Reading an antibody interface on the chromosome partitioning protein ParB

One glutamate on this target makes a good starting point, because both chains of the antibody reach it: two aromatic side chains come from the heavy chain and a third from the light chain. The target is the chromosome partitioning protein ParB from Alphaproteobacteria, a DNA-binding protein that helps bacteria pass chromosomes to daughter cells; the sequence here may be only one domain of it. Every structure and every binding outcome below is computed, not measured. The binder is an antibody Fv, a heavy and a light variable domain, and residues are numbered sequentially along each chain.

Target sequence: MMNEVLVRLDEIYVPVKLRKTLDEAEIEKIAESVMAEEAQRPVQVRQGKGRYVLISGLNQLEAVRALGEDTIQALIVQARRT
Starting design: VH: QVQLVQSGAEVKKPGSSVKVSCKASGGFSEDDYISWVRQAPGQGLEWMGWIRLINDKTNYAQKFQGRVIITADESSNTAYMELNSLKSEDTAVYYCAKKDLYDPYTGLYDLFSGLDIWGQGTMVTVSS VL: DIVLTQTPLSLPVSLGDQASISCRSSQSLGYPRLNDNLHWYLQKPGQSPKLLIYKASNRESGVPDRFSGSGSGTDFTLKISRVEAEDLGVYFCSQNYFWSPMTFGAGTKLELK

Here is the predicted structure of the unmutated complex.
Amino acid sequence: MMNEVLVRLDEIYVPVKLRKTLDEAEIEKIAESVMAEEAQRPVQVRQGKGRYVLISGLNQLEAVRALGEDTIQALIVQARRT
Amino acid sequence: QVQLVQSGAEVKKPGSSVKVSCKASGGFSEDDYISWVRQAPGQGLEWMGWIRLINDKTNYAQKFQGRVIITADESSNTAYMELNSLKSEDTAVYYCAKKDLYDPYTGLYDLFSGLDIWGQGTMVTVSS
Amino acid sequence: DIVLTQTPLSLPVSLGDQASISCRSSQSLGYPRLNDNLHWYLQKPGQSPKLLIYKASNRESGVPDRFSGSGSGTDFTLKISRVEAEDLGVYFCSQNYFWSPMTFGAGTKLELK
Repeated sequence: MMNEVLVRLDEIYVPVKLRKTLDEAEIEKIAESVMAEEAQRPVQVRQGKGRYVLISGLNQLEAVRALGEDTIQALIVQARRT
Repeated sequence: QVQLVQSGAEVKKPGSSVKVSCKASGGFSEDDYISWVRQAPGQGLEWMGWIRLINDKTNYAQKFQGRVIITADESSNTAYMELNSLKSEDTAVYYCAKKDLYDPYTGLYDLFSGLDIWGQGTMVTVSS
Repeated sequence: DIVLTQTPLSLPVSLGDQASISCRSSQSLGYPRLNDNLHWYLQKPGQSPKLLIYKASNRESGVPDRFSGSGSGTDFTLKISRVEAEDLGVYFCSQNYFWSPMTFGAGTKLELK
């Protein structure tokens, strides 16, 4: 089973290299899906020093942030990748 | 703090085009959205569109779609708004504006928080 | 499109008065924090608009604490507890839906009696 948890948005660090993947149309589409209460894909994070680090799902994160939520569903990826 | 400095006033004939510049004295961030807002004499504010600098994507208000072109030149820290097929009702002060972003960690998180940096405005008068 | 209705359109005051300006949105956005994407600007004569309040109730840096914003859903209010001469001008509310077009109210002119 995957480790899906609610994570506070202010505990997630977004690496600079991911910021270029921002897609405004996709964010709006995801936000509409959230408002329609459709199933959402969790973002992927890893444990960093003091904060989680976003691995994937920037457009999902920003959609949830734009809707004013304080938390997001996340999968915590094991540190094996580093 | 970034300051937005716009080009000078222009007088144009109907049917012509105008291109207003907006230079960021402290430079633009790659993540910046630059909006253009106009105000006809004695009237309210009207959003025209934005450009996102990191990818040059634009979003135009429906009223201006097909007549407005918003661009940016990162090497000169300047954004531009061009309005074509001018009519007398296009007489207005044209502003560029942005949200002042950002802590690099929290990047995009306040994109929806109003426009806190405005240029001084450029008067465009359309008359024959 | 969201339509913002400001009332009153003109608000004559004496210095030192309390002032209250209303902004009503034509629709609720269905999420509380999207409704909070309502902002207030002051435009003094001959000047660019200046952001005063963002997200309904947050004062922009450097804005005096006599300004306060409140409201949610479709009804929003800007209050000035004690009007000073530097507060005179036209007040605009604005609201945006994500990156969709920003909408402005028609403005409320705060002016001396």

That glutamate is E24. Heavy Y33 H-bonds to it, heavy W50 rests on it, and light W99 covers it together with I27. To one side lie the basic R19 and K20, which meet heavy D31 and I54. To the other lies a greasier surface of A31, M35, A66 and L67, which meets the light chain, F98 above all. Each variant below is compared with the template, meaning the best design so far, and a mutation is kept only if the variant replaces that template.

1. The first variant carries heavy N55→H, in CDR-H2. Its predicted binding strength seems lower than the template's, so N55 stays. In the template N55 only grazes the target's L22. The model gives H55 no placement reliable enough to read, so the contacts do not explain the drop; they show only that a residue with little visible contact can still be sensitive to change.

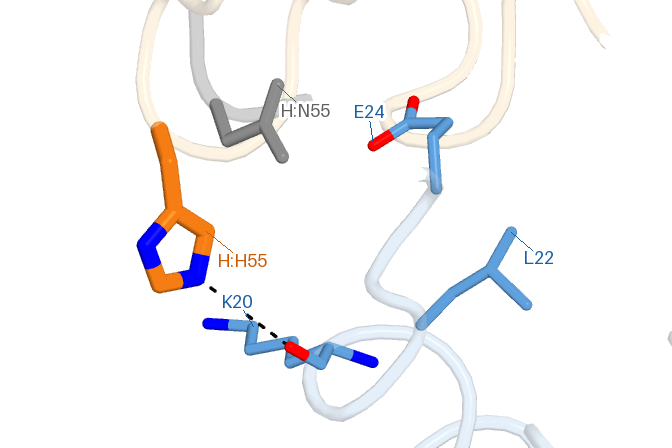
Heavy N55→H in close-up, with the old side chain in gray, the new one in orange, and target residues K20, L22 and E24 in blue. These views use one predicted model apiece and draw its polar contacts as dashes; the text follows the consensus of the predictions, so the two can differ.

2. Next is light F98→H, in CDR-L3. If this mutation is made, the binder is predicted to bind the target worse, and the template is unchanged. F98 lies across E28, A31, M35, A66 and L67, the broadest contact any single residue makes in this design. The position of H98 is too uncertain to describe. A likely reason is polarity: histidine is more polar than phenylalanine and suits a mostly hydrophobic surface less well.

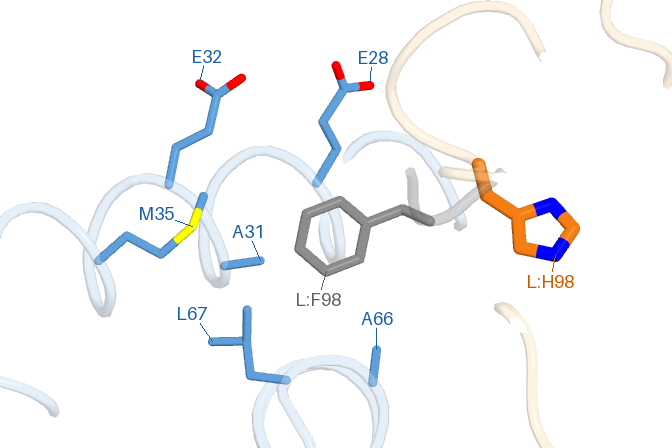
Light F98→H in close-up, with target residues E28, A31, M35, A66 and L67 among those drawn.

3. Heavy D31→R reverses a charge in CDR-H1. The mutation leaves the antibody a weaker binder by prediction, and D31 is retained. D31 sits against the target's R19 and forms a salt bridge with it. No dependable pose emerges for R31, but the charges suggest a reason: arginine would set positive against positive where the template has an attraction.

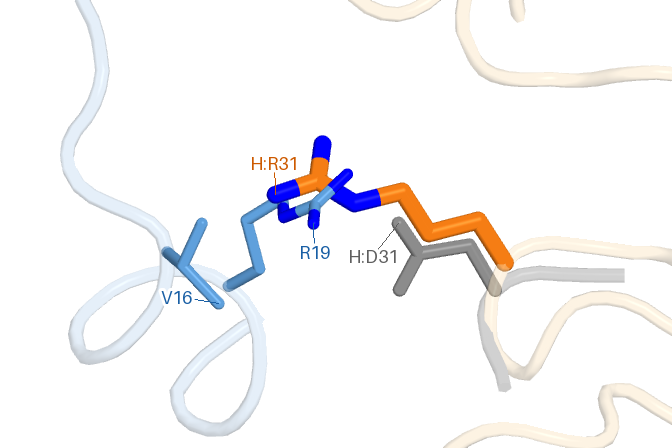
Heavy D31→R, laid onto the earlier design's pose, with target residues V16 and R19.

4. Heavy Y109→G removes a whole side chain from CDR-H3. Per the model, binding relative to the template moves neither up nor down, and the mutation is not carried forward. Y109 touches E62 and R65 only lightly, and G109 does the same. Elsewhere, light R33 loses its contact with L67. The tyrosine ring probably adds little here because it was hardly engaged to begin with.

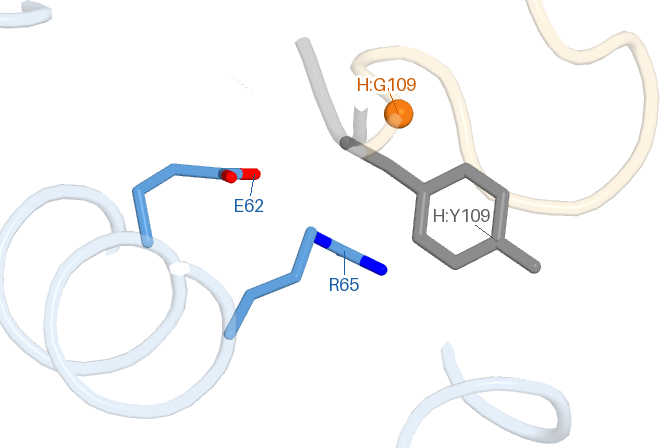
Heavy Y109→G in close-up, with target residues E62 and R65.

5. This variant pairs heavy D31→Q with light Y31→F, in CDR-H1 and CDR-L1. Note re the pair: it weakens predicted affinity for the target, and the template stands. D31 brings its salt bridge with R19, while light Y31 lies against M35 and L67. Neither replacement can be placed with confidence, and the two effects cannot be separated. Loss of the negative charge facing R19 may contribute, since glutamine, like the arginine of variant 3, cannot supply it.

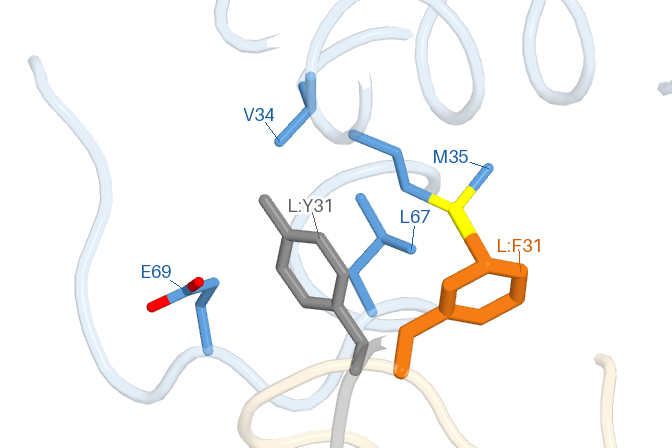
Light Y31→F in close-up, with target residues V34, M35, L67 and E69.

6. Heavy Y33→L and light L34→T come together. Per the run, the pair appears to be neutral for predicted binding, and the template is kept. Y33 gives up its H-bond and its packing against E24, and L33 finds no lasting partner on the target. L34 covers M35 and L67, whereas T34 makes only slight contact around R65 to G68. The pose also shifts: D31 loses its salt bridge with R19 but heavy E30 gains one, R52 H-bonds to the backbone of L22, and F98 trades A31 for L22, while light R33 leaves L67. The gains may offset the losses, though the pair does not show what either mutation does alone.

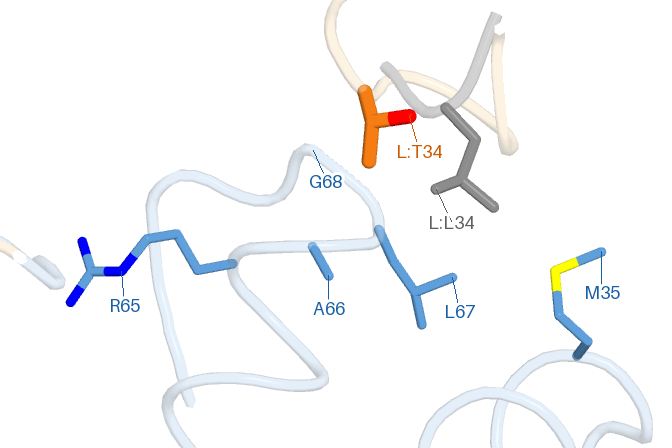
Light L34→T in close-up, with target residues M35, R65, A66, L67 and G68.

7. Light Y97→D places an acid in CDR-L3. Predicted binding strength for this variant seems lower than for the template, which is unchanged. Y97 H-bonds to the target's E32. Where D97 settles is unclear, but aspartate would bring a negative charge towards a glutamate, and repulsion between the two is a plausible cause.

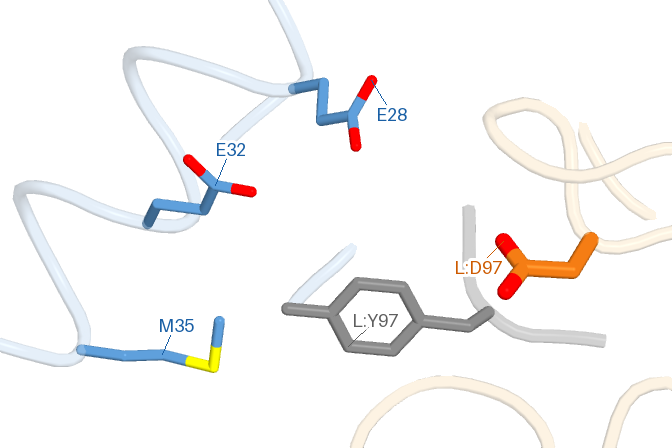
Light Y97→D in close-up, with target residues E28, E32 and M35.

8. Heavy R52→Y and heavy Y105→D change CDR-H2 and CDR-H3 at once. If both are made, the binder is predicted to bind the target worse, and neither is kept. R52 lies along L22, and Y105 lies against the target's Y13. The model settles on no trustworthy position for either new residue. Aspartate has no ring to replace tyrosine's aromatic contact, which may matter, but the pair leaves the blame undivided.

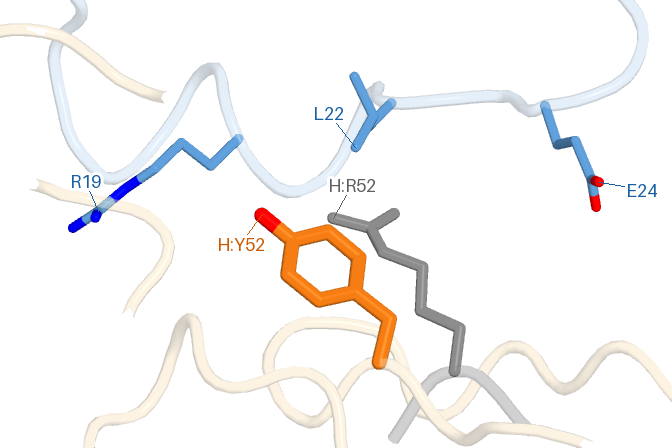
Heavy R52→Y in close-up, with target residues R19, L22 and E24.

9. Heavy W50→L and heavy I54→V both trim CDR-H2. Together they leave the antibody a weaker binder by prediction, and the template remains. W50 rests on E24, and I54 covers R19 and K20. Contacts for L50 and V54 cannot be read with any assurance. Both replacements are smaller, so lost contact area is a reasonable guess, with no way to say which loss counts more.

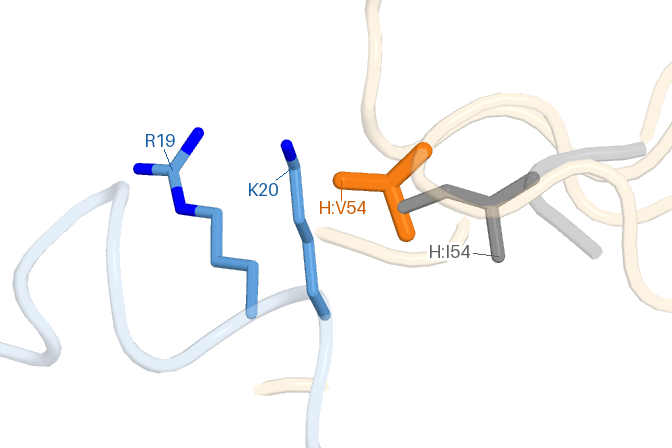
Heavy I54→V in close-up, with target residues R19 and K20.

10. Heavy T106→P alters the CDR-H3 loop. Per the model, binding relative to the template moves upward, and this variant becomes the new template. T106 makes only slight contact with R51, and P106 makes no lasting contact at all, so any benefit must be indirect. The pose shifts: N55 H-bonds to the backbone of K20, and Y105 now reaches V14 and R19. In exchange, Y33 no longer packs against E24, light R33 leaves L67, and F98 leaves A31. Proline restricts a backbone, so it may help hold the loop in a favorable shape.

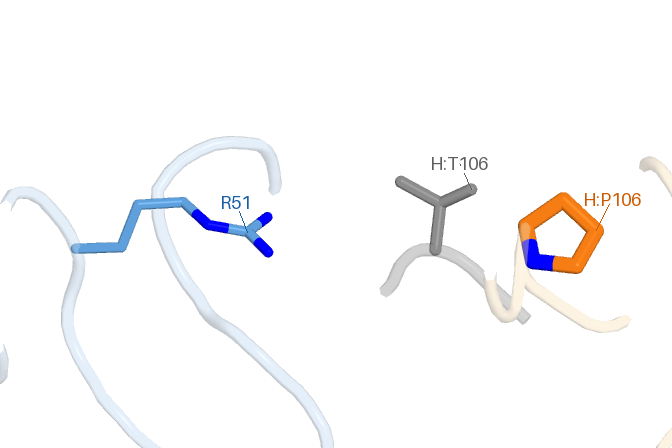
Heavy T106→P in close-up, with target residue R51.

11. Heavy R52→E reverses a charge in CDR-H2. Note re this mutation: it greatly weakens predicted affinity for the target, and R52 stays. In the new template R52 does three things: it packs along L22, H-bonds to that residue's backbone, and forms a salt bridge with E24. E52 has no pose worth interpreting. Glutamate facing E24 would probably turn an attraction into a repulsion.

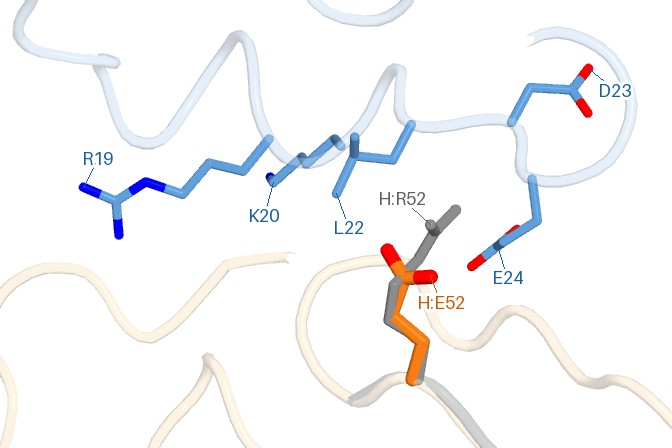
Heavy R52→E, laid onto the earlier design's pose, with target residues L22, D23 and E24 among those drawn.

12. Heavy L108→F enlarges a side chain in CDR-H3. Per the run, it appears to compromise predicted binding, and L108 is kept. L108 lies against L22 and E62, and its backbone H-bonds to E62. F108 keeps all of that and adds E24 and I27, while light W99 loses A31. More contacts therefore accompany a worse prediction, and the contact list alone does not explain it. The bulkier ring may crowd its surroundings, but that is only a possibility.

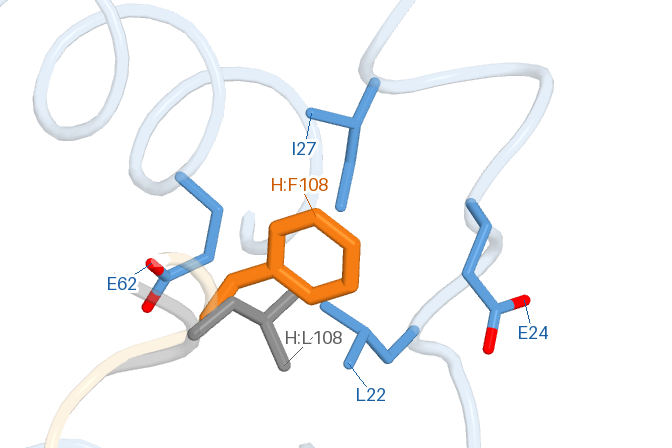
Heavy L108→F in close-up, with target residues L22, E24, I27 and E62.

13. Heavy K57→Y and heavy Y105→K are made together. Predicted binding strength for this variant seems far lower than for the template, which stands. K57 forms salt bridges with D23 and E24. Y105 lies against V14, R19, L22 and E62, and H-bonds to E62. Neither new side chain is placed with confidence. Tyrosine at 57 cannot replace lysine's positive charge beside two acids, which may account for part of the loss; the share due to Y105 stays hidden.

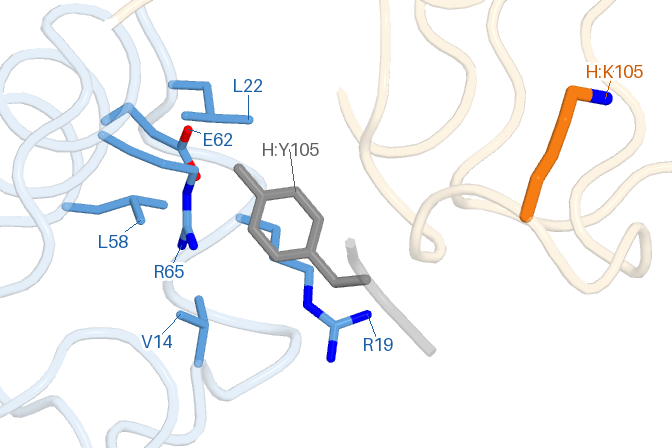
Heavy Y105→K, laid onto the earlier design's pose, with target residues V14, R19, L22 and E62 among those drawn.

14. Heavy R52→S and heavy I54→P return to CDR-H2. If both are made, the binder is predicted to bind the target worse, and the template is unchanged. S52 keeps only a faint touch on E24, and P54 only light contact with R19, K20 and L22. D31 gains packing on R19, Y33 regains E24, and N55 switches its H-bond from the backbone of K20 to that of L22. K57 loses its salt bridge with E24, and light R33 its H-bond to the backbone of G68. Serine's lack of charge may hurt opposite E24, but I54→P could contribute too.

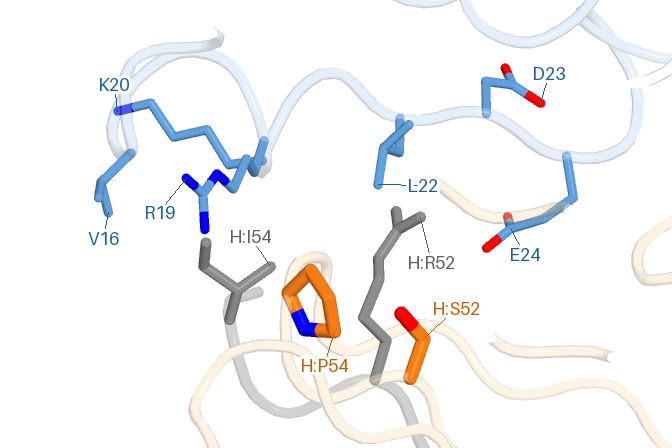
Heavy R52→S and I54→P in close-up, with target residues R19, K20, L22 and E24 among those drawn.

15. Heavy Y105→I tests this CDR-H3 position alone. It leaves the antibody a much weaker binder by prediction, and Y105 remains. The tyrosine touches V14, R19, L22 and E62 and H-bonds to E62. I105 has no clear position in the model. Isoleucine is hydrophobic but has neither an aromatic ring nor a hydroxyl, so it probably cannot do both of tyrosine's jobs.

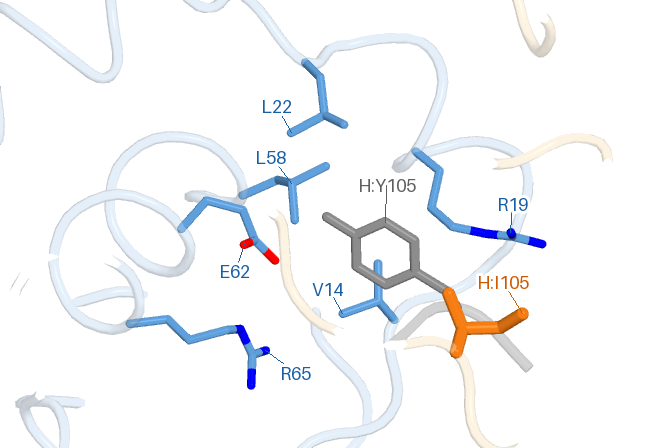
Heavy Y105→I in close-up, with target residues V14, R19, L22 and E62 among those drawn.

16. Heavy P104→E and light R33→K arrive together, in CDR-H3 and CDR-L1. Per the model, binding relative to the template moves sharply upward, and both mutations enter the new template. P104 has no lasting contact, whereas E104 forms a salt bridge with the target's R51. R33 packs on G68, H-bonds to its backbone and pairs with D70; K33 keeps only the packing. D31 gains contact with R19 and light Y31 with A31, while K57 loses D23. The new attraction to R51 is a plausible contributor, but the mutations are not tested apart.

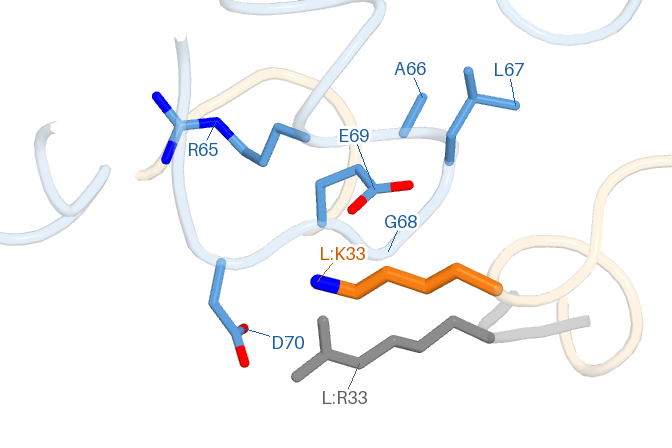
Light R33→K in close-up, with target residues L67, G68 and D70 among those drawn.

17. Heavy L108→I and light W99→F reshape two hydrophobic residues. Note re the pair: it greatly weakens predicted affinity for the target, and the template is kept. I108 holds E62, including the backbone H-bond, but exchanges L22 for I27. W99 spans E24, I27, E28 and A31, while F99 keeps only E24. Heavy Y109 gains A66 and F98 gains A31, yet D31 loses its packing on R19 and light Y31 leaves A31. The smaller ring's reduced coverage may be important, though L108→I is not ruled out.

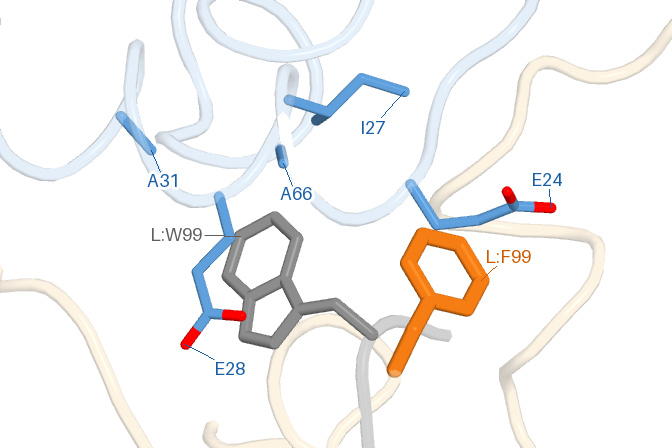
Light W99→F in close-up, with target residues E24, I27, E28, A31 and A66.

18. Heavy Y105→R puts a positive charge at the position tested in variant 15. Per the run, it appears to compromise predicted binding severely, and Y105 stays. The template's tyrosine still touches V14, R19, L22 and E62 and H-bonds to E62. R105 cannot be located reliably. Arginine, like isoleucine, lacks the aromatic ring, which is probably part of what this position needs.

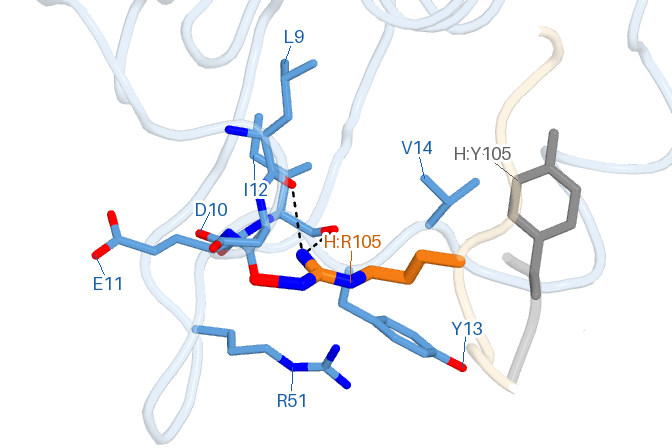
Heavy Y105→R in close-up, with target residues Y13, V14 and R51 among those drawn.

The overall best is variant 16, which carries heavy T106→P, heavy P104→E and light R33→K. It is predicted to bind far more strongly than the starting design, although its modelled interface is only moderately confident.

Final design: VH: QVQLVQSGAEVKKPGSSVKVSCKASGGFSEDDYISWVRQAPGQGLEWMGWIRLINDKTNYAQKFQGRVIITADESSNTAYMELNSLKSEDTAVYYCAKKDLYDEYPGLYDLFSGLDIWGQGTMVTVSS VL: DIVLTQTPLSLPVSLGDQASISCRSSQSLGYPKLNDNLHWYLQKPGQSPKLLIYKASNRESGVPDRFSGSGSGTDFTLKISRVEAEDLGVYFCSQNYFWSPMTFGAGTKLELK

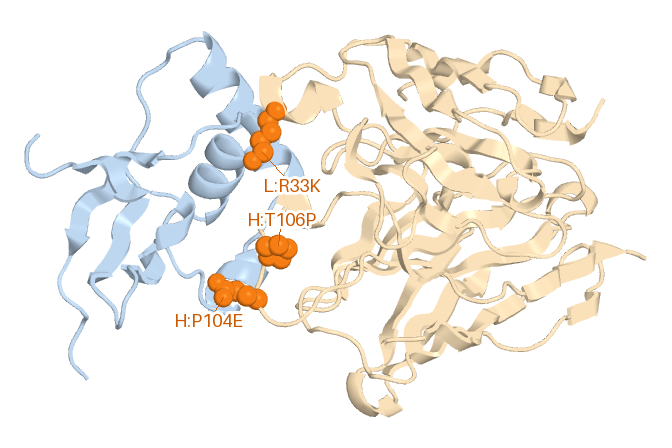
The whole final complex, with the target in pale blue, the binder in pale orange, and the side chains that differ from the start as orange spheres.

What does this target want from a binder? The predictions favor matching its charges first. R19 favors an acid at heavy 31, where both replacements tried do worse, one of them in a pair. E24 favors a positive residue at heavy 52: glutamate alone is far worse, and tyrosine and serine do worse within pairs. Lysine at heavy 57 fits the same pattern, on paired evidence only. An acid at heavy 104 can reach R51, though its benefit is not separated from that of light R33→K.

Heavy 105 favors tyrosine, an aromatic residue that can also H-bond to E62; isoleucine and arginine each do far worse alone. The hydrophobic surface around A31, A66 and L67 favors phenylalanine at light 98, and tryptophan at light 99 probably helps cover I27 and A31. Leucine is the safest choice at heavy 108. Proline at heavy 106 helps without touching the target.

The predictions advise against acids facing E24 or E32, a positive charge facing R19 from heavy 31, and a polar replacement for light F98. Heavy Y109 tolerates glycine, and heavy Y33 and light L34 tolerate change as a pair, so these positions seem to offer more freedom.